# Substitutions in a minibinder against a pyridoxamine 5'-phosphate oxidase family protein

The starting design was a 63-residue minibinder that rested two helices and a C-terminal tail against its target, a pyridoxamine 5'-phosphate oxidase family protein from Bacteroidales. All structures and binding outcomes described here were computed, not measured.

Target sequence: MDAKLLEIFRKNKDVAFATSVDGKPYVRIFQIMKIDGDSIYFATSPKKQVYAQLKVNPNIAILDLHGAESARISGVVDLNVPDEIQRDIFDSNPVLPHLYASYKDLAYMRLDAEWADYFDLRTNPPTLIHYDFRT

Starting design: SDRDRDRDRDREDREERRLLKKAIEFAEEENKKAGPDVSESSQLRLAQLKQALKSGASDLVTW

Predicted structure:
């Protein structure tokens, strides 16, 4: 991912996170837990509705807003996050061990981006960058 | 049964509220430690967690 696209997600880790099951959309505010090169990671409880929705349909979109900047990513969630990354996410986000006894109490997700848009209204004309990661 | 499903839902709702309260406490302490350096995003996150608890919309904000 480009540095501009990733920078907005580092500035604001709370994103609108959209799921869909049988044509019905769902959305909530979700916190980014890790950004590692081109990968964005999330963690949640396997007891939550969002996890059940992702097991049925792993296609998602995220949207981030920070001042006059915005970005969106459309892609697919991979629920098979390596154990070392699971431990790193749990240990690197202190709210998680505050809430859960073990890193194994959570489900971990990697967003595999298919495309993204970055907008910046601070420029004249406004900046619009489209990314296509599909190969 | 329907009663078993209702009991499980109620238990999960109580657990979600418990976790949400703990997340609020954590965010309050983290924002206090940051003092004047607290970001607008961190302040907004705390407010959203509190609103989710107050309104009963525990799935509005998650981790």
């Amino acid at each position: 991912m480009d540095a501009k696209l990733l920078e907005i997600f580092r500035k604001n880790k709370d994103v609108a996170f959209a799921t869909s099951v049988d044509g019905k959309p769902y959305v909530r505010i979700f916190q980014i837990m890790k950004i590692d090169g081109d990968s964005i990671y999330f963690a949640t409880s396997p007891k939550k509705q969002v996890y059940a929705q992702l097991k049925v349909n792993p296609n998602i979109a995220i949207l981030d807003l920070h001042g006059a900047e915005s970005a969106r990513i459309s892609g697919v969630v991979d629920l098979n996050v390596p154990d070392e990354i699971q431990r790193d996410i749990f240990d690197s986000n202190p709210v998680l061990p505050h809430l859960y006894a073990s890193y194994k109490d959570l489900a971990y997700m990697r967003l595999d981006a298919e495309w993204a848009d970055y907008f910046d209204l601070r420029t004249n004309p406004p900046t619009l960058i489209h990314y296509d990661f599909r190969t | 049964s329907d009663r078993d499903r209702d009991r499980d839902r109620d238990r999960e709702d109580r657990e979600e509220r418990r976790l949400l309260k703990k997340a609020i406490e954590f965010a309050e302490e983290e924002n206090k430690k940051a003092g004047p350096d607290v970001s607008e995003s961190s302040q907004l996150r705390l407010a959203q967690l509190k609103q989710a608890l107050k309104s009963g919309a525990s799935d509005l904000v998650t981790w």

In the binder's first helix, Leu19, Lys22, Ala23 and Phe26 covered a largely nonpolar target patch formed by Pro94, Val95, His98, Leu99 and Tyr100. From the second helix, Arg45 made a salt bridge with target Asp14. In the tail, Leu60 and Thr62 paired through their backbones with target Ile29, a strand residue, while Trp63 lay against target Lys48, Leu96, Leu99 and Tyr100. This was the first working design, the name given here to the best design so far, from which each variant was made.

1. The L19F/R45T variant was compared with the working design, and its predicted binding was judged worse. Binder Leu19 had touched target Leu99 and Tyr100, and binder Arg45 had paired with target Asp14. Threonine cannot supply that charge, a plausible cost, but the variant could not be placed reliably on the target.

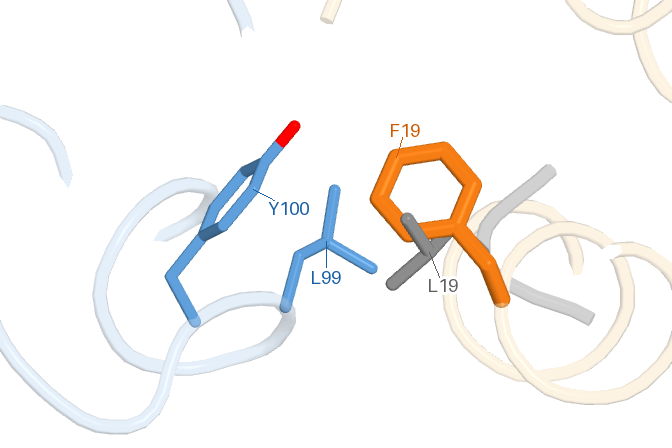
L19F is shown beside target Leu99 and Tyr100, with the old side chain gray, the new one orange and target residues blue. These views use one predicted model apiece and draw its polar contacts as dashes; the text goes by what most predictions agree on, which may be fewer bonds.

2. Relative to the working design, D59E/W63D was predicted to bind far worse. Binder Asp59 had only grazed the target, whereas Trp63 had packed broadly and hydrogen-bonded to target Tyr100. No dependable pose emerged, but a carboxylate may be poorly suited to the leucines around the old tryptophan.

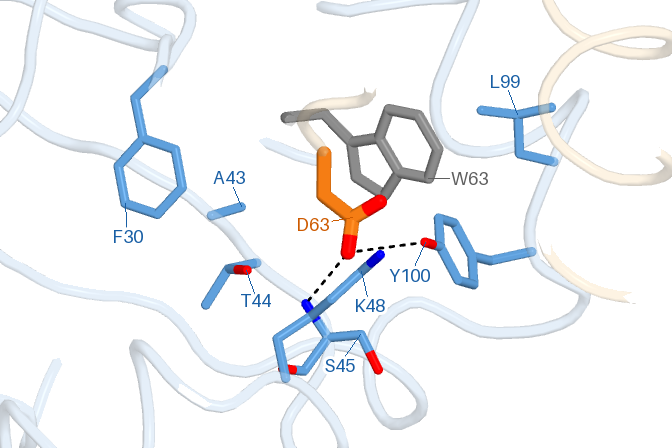
W63D is shown with target Thr44, Lys48, Leu99 and Tyr100.

3. Against the working design, Q48R/W63V won on predicted affinity. Binder Gln48 had packed against target Ile29, which the arginine scarcely reached. Val63 kept contact with target Leu99 and made backbone hydrogen bonds to target Lys48 and Tyr100, replacing one to Thr44. Binder Arg45 also gained a hydrogen bond to target Gln31. The smaller terminal residue may have let the tail settle better, although neither substitution was tested alone. Both were carried forward.

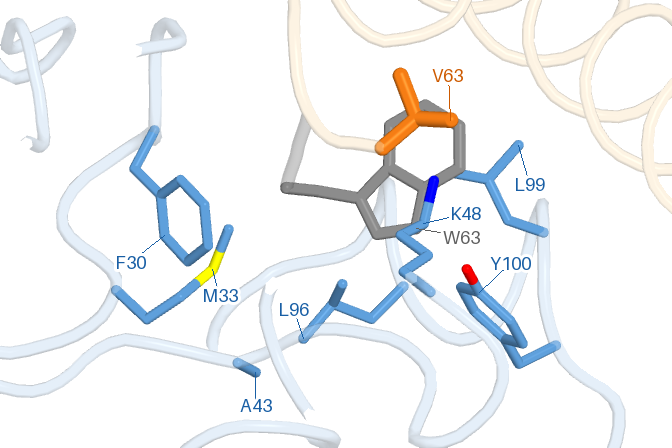
W63V is shown with target Lys48, Leu96, Leu99 and Tyr100.

4. The L19Y/F26Y variant was predicted to engage the target far less strongly than the working design did. Binder Leu19 and Phe26 had both covered the nonpolar patch, the latter at target Pro94, Val95 and His98. Burying hydroxyl groups there could be costly, but without a trustworthy pose this remained conjecture.

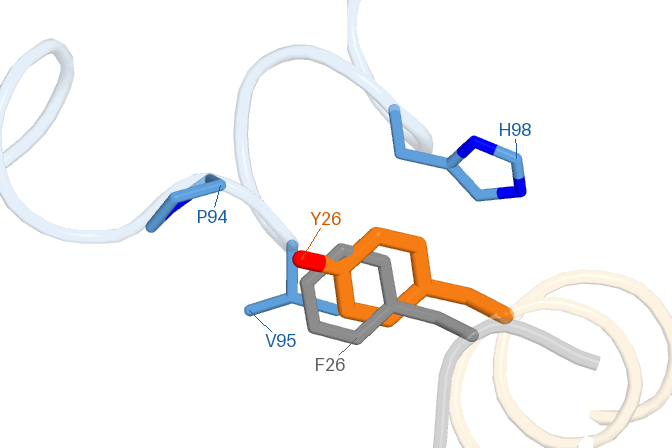
F26Y is shown with target Pro94, Val95 and His98.

5. When L19I/K22Y was weighed against the working design, its computed binding was worse. Binder Ile19 held target Leu99 but lost Tyr100. Binder Tyr22 kept its backbone hydrogen bond to target His98 but lacked the lysine's packing and second hydrogen bond. Thinner coverage of the patch probably explained the decline.

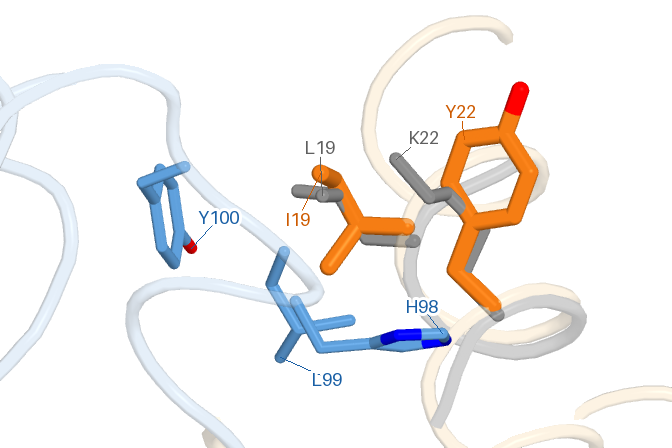
K22Y and L19I are shown with target His98, Leu99 and Tyr100.

6. Relative to the working design, F26M/L60I was expected to bind far worse, and its placement was uncertain. Methionine removed the flat ring that had rested on target Pro94, Val95 and His98. Isoleucine put a branch beside the backbone that had paired with target Ile29. Either could have been responsible.

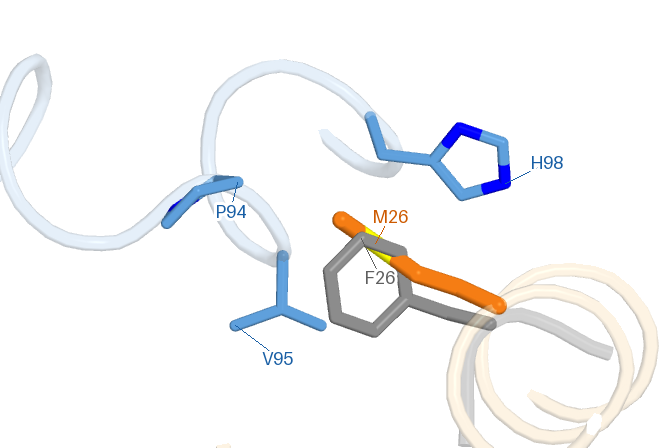
F26M is shown with target Pro94, Val95 and His98.

7. Against the working design, L19A/V61K lost heavily on predicted affinity. Binder Leu19 had reached target Leu99 and Tyr100, and binder Val61 had leaned on target Ile29. Shortening one and charging the other may have weakened two nonpolar contacts at once, though no reliable pose showed this.

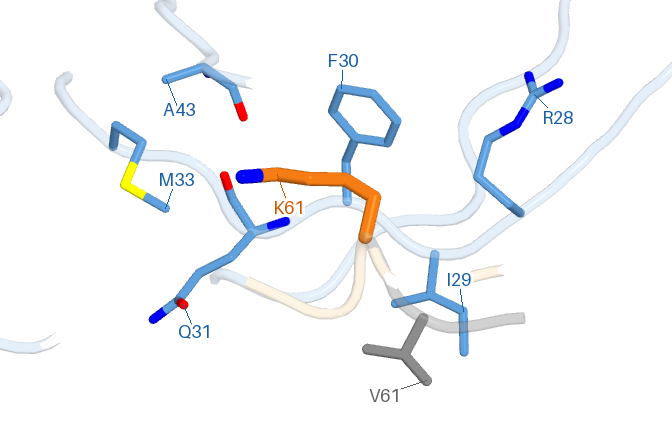
V61K, laid onto the earlier design's pose, is shown with target Ile29, Phe30 and Gln31.

8. The A23V/D59Y variant engaged the target far less strongly in the model than the working design did. Binder Val23 still touched target Leu99, and Tyr59 gained a backbone hydrogen bond to target Ile29. Elsewhere, binder Glu12 gained contacts, but Lys22 loosened its hold on target His98, and Arg45 stopped packing against target Gln31. These mixed changes did not account for so large a loss.

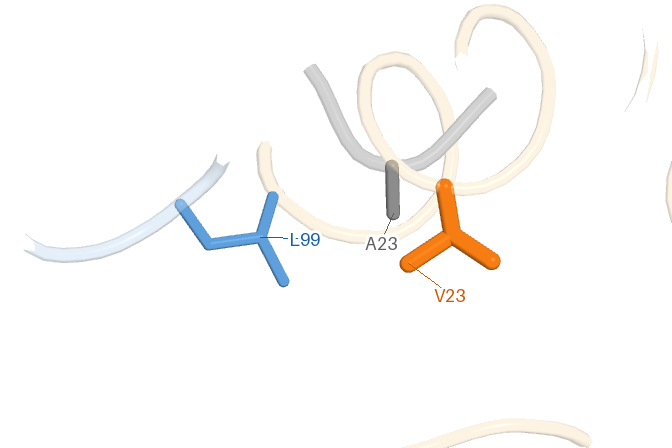
A23V is shown with target Leu99.

9. The E16N/R48V variant was set against the working design, and its predicted binding was judged better. Binder position 16 exchanged a salt bridge with target Lys48 for a hydrogen bond, while binder position 48 stayed peripheral. Binder Glu12 now packed against target Lys48 and hydrogen-bonded to the backbone of target Gln49, which may have helped, though the same contacts had not rescued variant 8. Both substitutions were kept.

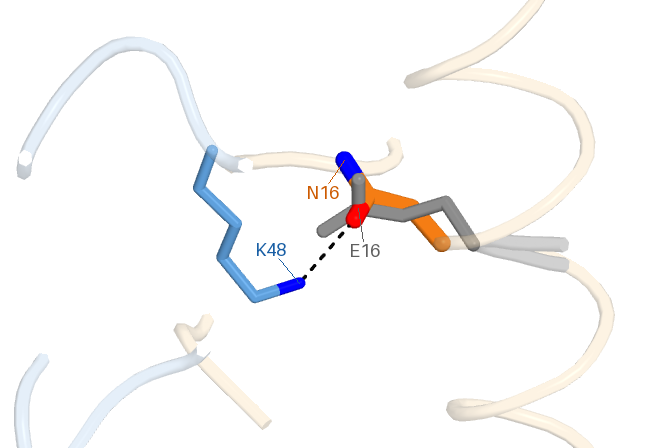
E16N is shown with target Lys48.

10. Relative to the working design, D4L/T62D was predicted to bind better. Binder position 4 made no lasting contact before or after. Asp62 preserved the backbone pairing with target Ile29 and added a hydrogen bond to target Thr44 and a salt bridge with target Lys48. A short carboxylate serving both partners was the likelier source of the gain, which came despite lost contacts at binder Asn16, Lys22 and Arg45. Both substitutions entered the working design.

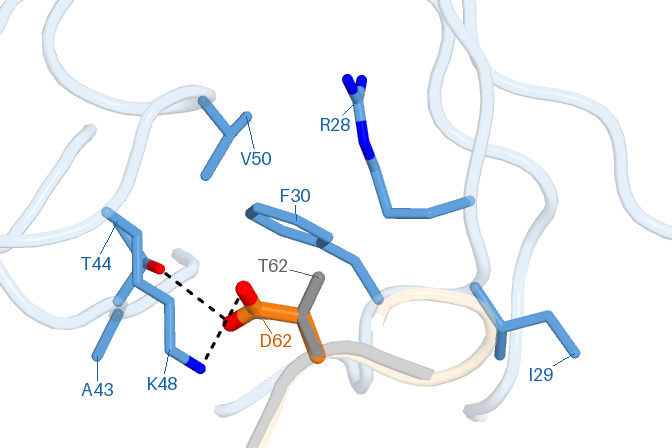
T62D is shown with target Ile29, Phe30, Thr44 and Lys48.

11. Against the working design, E12Y/F26Y/D62I/V63A lost by a wide margin on computed affinity. Binder Ile62 gave up the bonds to target Thr44 and Lys48, and its backbone partner moved from target Ile29 to Gln31. Binder Tyr12 lost the hydrogen bond to target Gln49, while Tyr26 and Ala63 kept their predecessors' contacts. The missing polar bonds probably outweighed new contacts made by binder Glu15.

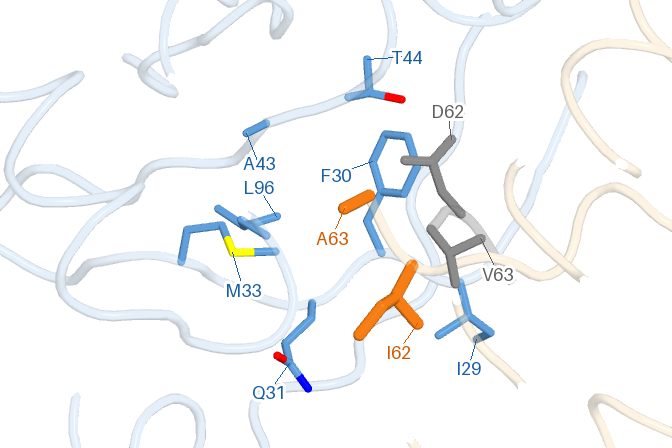
D62I and V63A are shown with target Ile29, Phe30, Gln31 and Thr44.

12. The R45K/D59E variant was expected to engage the target much less strongly than the working design did. Binder Lys45 retained the salt bridge with target Asp14 and added a hydrogen bond to target Gln31. Binder Glu59, like the aspartate, merely brushed target Arg28. The contacts left this result unexplained.

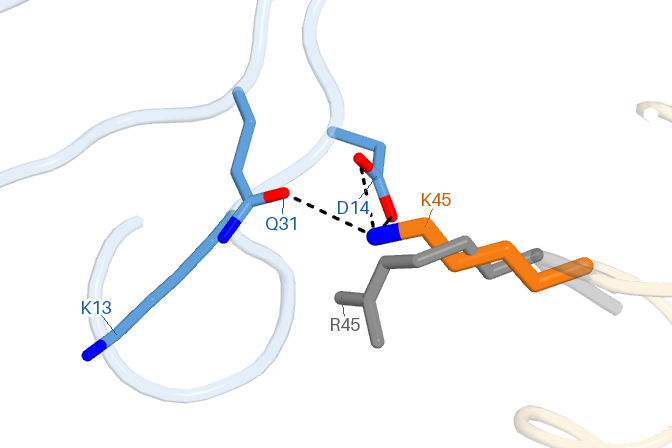
R45K is shown with target Lys13, Asp14 and Gln31.

13. When N16Q/V63Q was compared with the working design, its modelled binding was far worse. Binder position 16 remained marginal. Gln63 touched target Leu99 but lost the backbone hydrogen bonds to target Lys48 and Tyr100. Binder Glu12 lost its contacts too, although Lys22 regained a hydrogen bond. The longer, polar terminal residue may have unseated the tail.

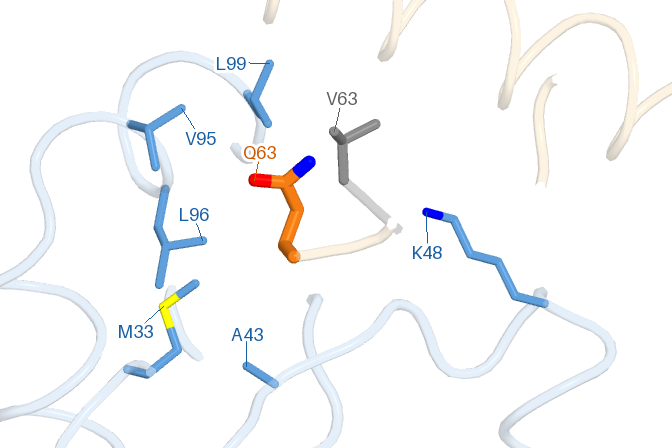
V63Q is shown with target Lys48, Leu96 and Leu99.

14. Relative to the working design, V48R/D62P was predicted to bind far worse. Binder Arg48 gained a salt bridge with target Asp14, but Pro62 lost the bonds to target Thr44 and Lys48 and paired with target Gln31 instead of Ile29. Binder Leu60 and Val61 also let go of Ile29. Proline has neither a carboxylate nor a backbone amide hydrogen, which probably disrupted the tail's alignment.

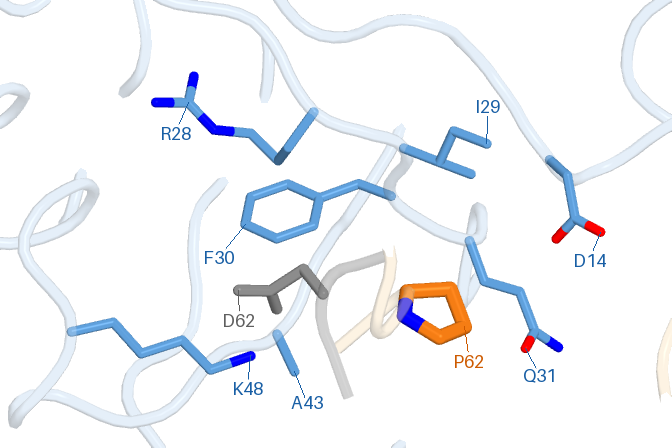
D62P is shown with target Ile29, Phe30, Gln31 and Lys48.

15. Against the working design, E12Q/R45D/L60E/V63G lost heavily on predicted affinity and yielded no credible pose. All four original residues had contacted the target. Aspartate in place of binder Arg45 could repel target Asp14, and a terminal glycine could loosen the tail, but the effects could not be separated.

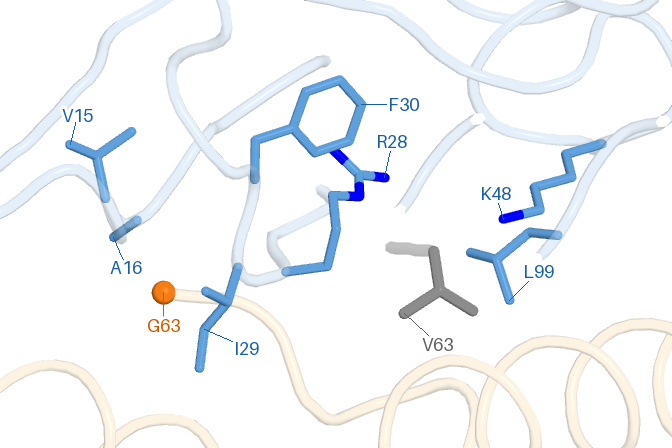
V63G, laid onto the earlier design's pose, is shown with target Phe30, Lys48 and Leu99.

16. The E12P/K22R/A23V/L60R variant was computed to engage the target far less strongly than the working design did. Binder Glu12, Lys22 and Ala23 had tied the first helix to the target, and Leu60 had paired with target Ile29. Proline may have distorted that helix, though the new complex was too uncertain to interpret.

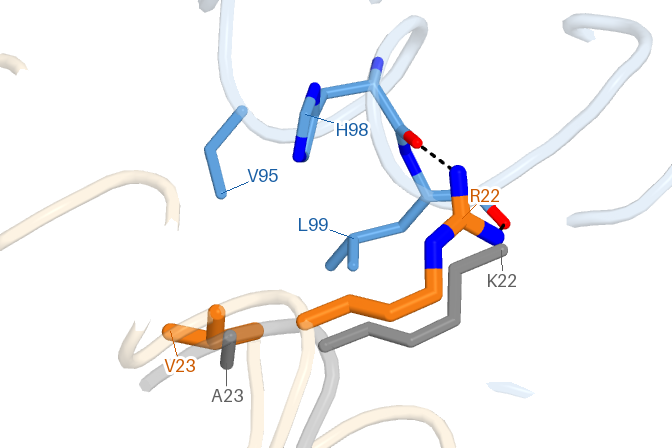
K22R and A23V are shown with target Val95, His98 and Leu99.

17. The R3L/L19R/K22V/V48R variant was assessed against the working design, and its predicted binding was judged better. Binder Leu19 had by then packed only against target Tyr100. Arg19 reached Leu99 as well and hydrogen-bonded to Tyr100, despite the nearby positive charge of target Lys48. Binder Val22 replaced a backbone hydrogen bond with packing against target His98 and Leu99, while binder positions 3 and 48 made little or no contact. Arginine's long stem and polar tip, together with the compact valine, plausibly fitted the patch better. All four substitutions were carried forward.

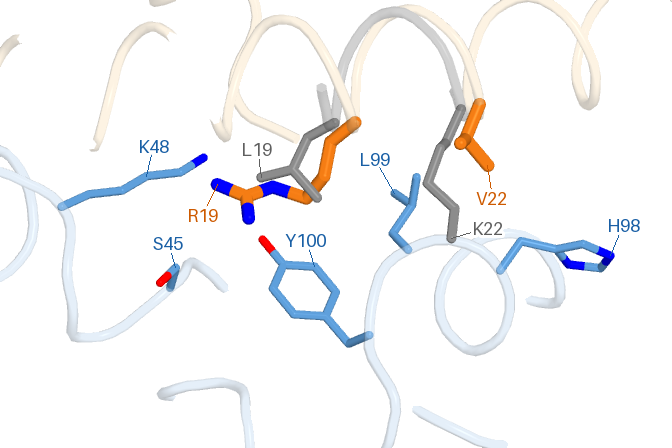
L19R and K22V are shown with target Lys48, His98, Leu99 and Tyr100.

18. Relative to the working design, E12Q/V63A was expected to bind far worse. Binder Gln12 lost the glutamate's packing against target Lys48 and its hydrogen bond to target Gln49. Binder Ala63 kept its backbone bonds, but Arg19 lost its hydrogen bond to target Tyr100. Both the charge at position 12 and the bulk at position 63 may have mattered.

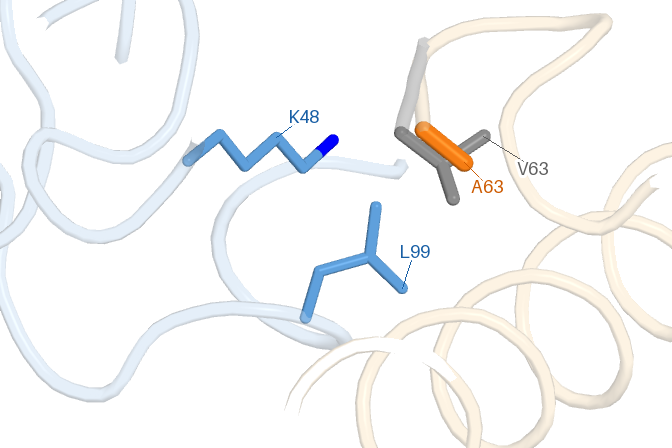
V63A is shown with target Lys48 and Leu99.

19. Against the working design, V22T/D62T lost greatly on predicted affinity. Binder Thr22 packed as the valine had, but Thr62 retained only its contact with target Phe30. The binder shifted, and its Glu12 disengaged. Together with variant 10, this suggested that the Asp62 carboxylate helped hold the binder in position.

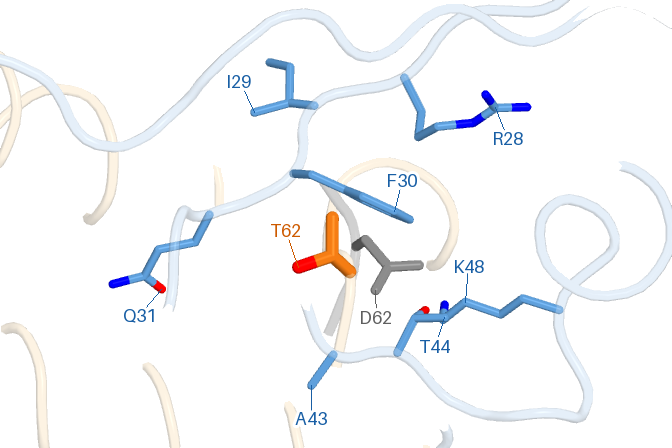
D62T is shown with target Ile29, Phe30, Thr44 and Lys48.

The best design overall was variant 17, which had a confidently modelled interface and was predicted to bind far better than the starting design. It carried R3L, D4L, E16N, L19R, K22V, Q48R, T62D and W63V.

Final design: SDLLRDRDRDREDRENRRRLKVAIEFAEEENKKAGPDVSESSQLRLARLKQALKSGASDLVDV

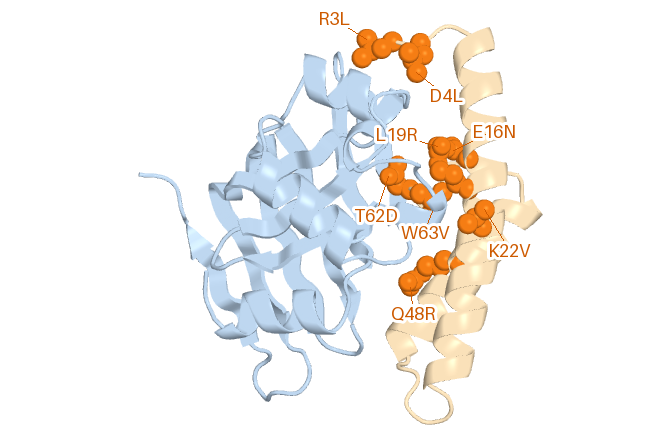
The final complex is shown with the target pale blue, the binder pale orange and the side chains that differ from the start as orange spheres.

For this target, the predictions favored a binder tail whose backbone at positions 60 and 62 paired with target Ile29, with a nonpolar Val61 between them. They favored aspartate at binder position 62, reaching target Thr44 and Lys48, and a compact valine at 63, whose backbone bonded to target Lys48 and Tyr100. On the first helix, the preferred set was an acidic Glu12 beside target Lys48 and Gln49, with a long, hydrogen-bonding Arg19, a small nonpolar Val22 and an aromatic Phe26 covering the target patch from Pro94 to Tyr100. On the second helix, it was Arg45 facing target Asp14.

The predictions disfavored variants that removed binder Asp62, replaced Glu12, Phe26, Arg45 or Leu60, or made position 63 polar or smaller than valine. Because substitutions always came in groups, these preferences were inferences about combinations, and they were least certain at binder positions 3, 4, 16 and 48, which ended with little or no target contact.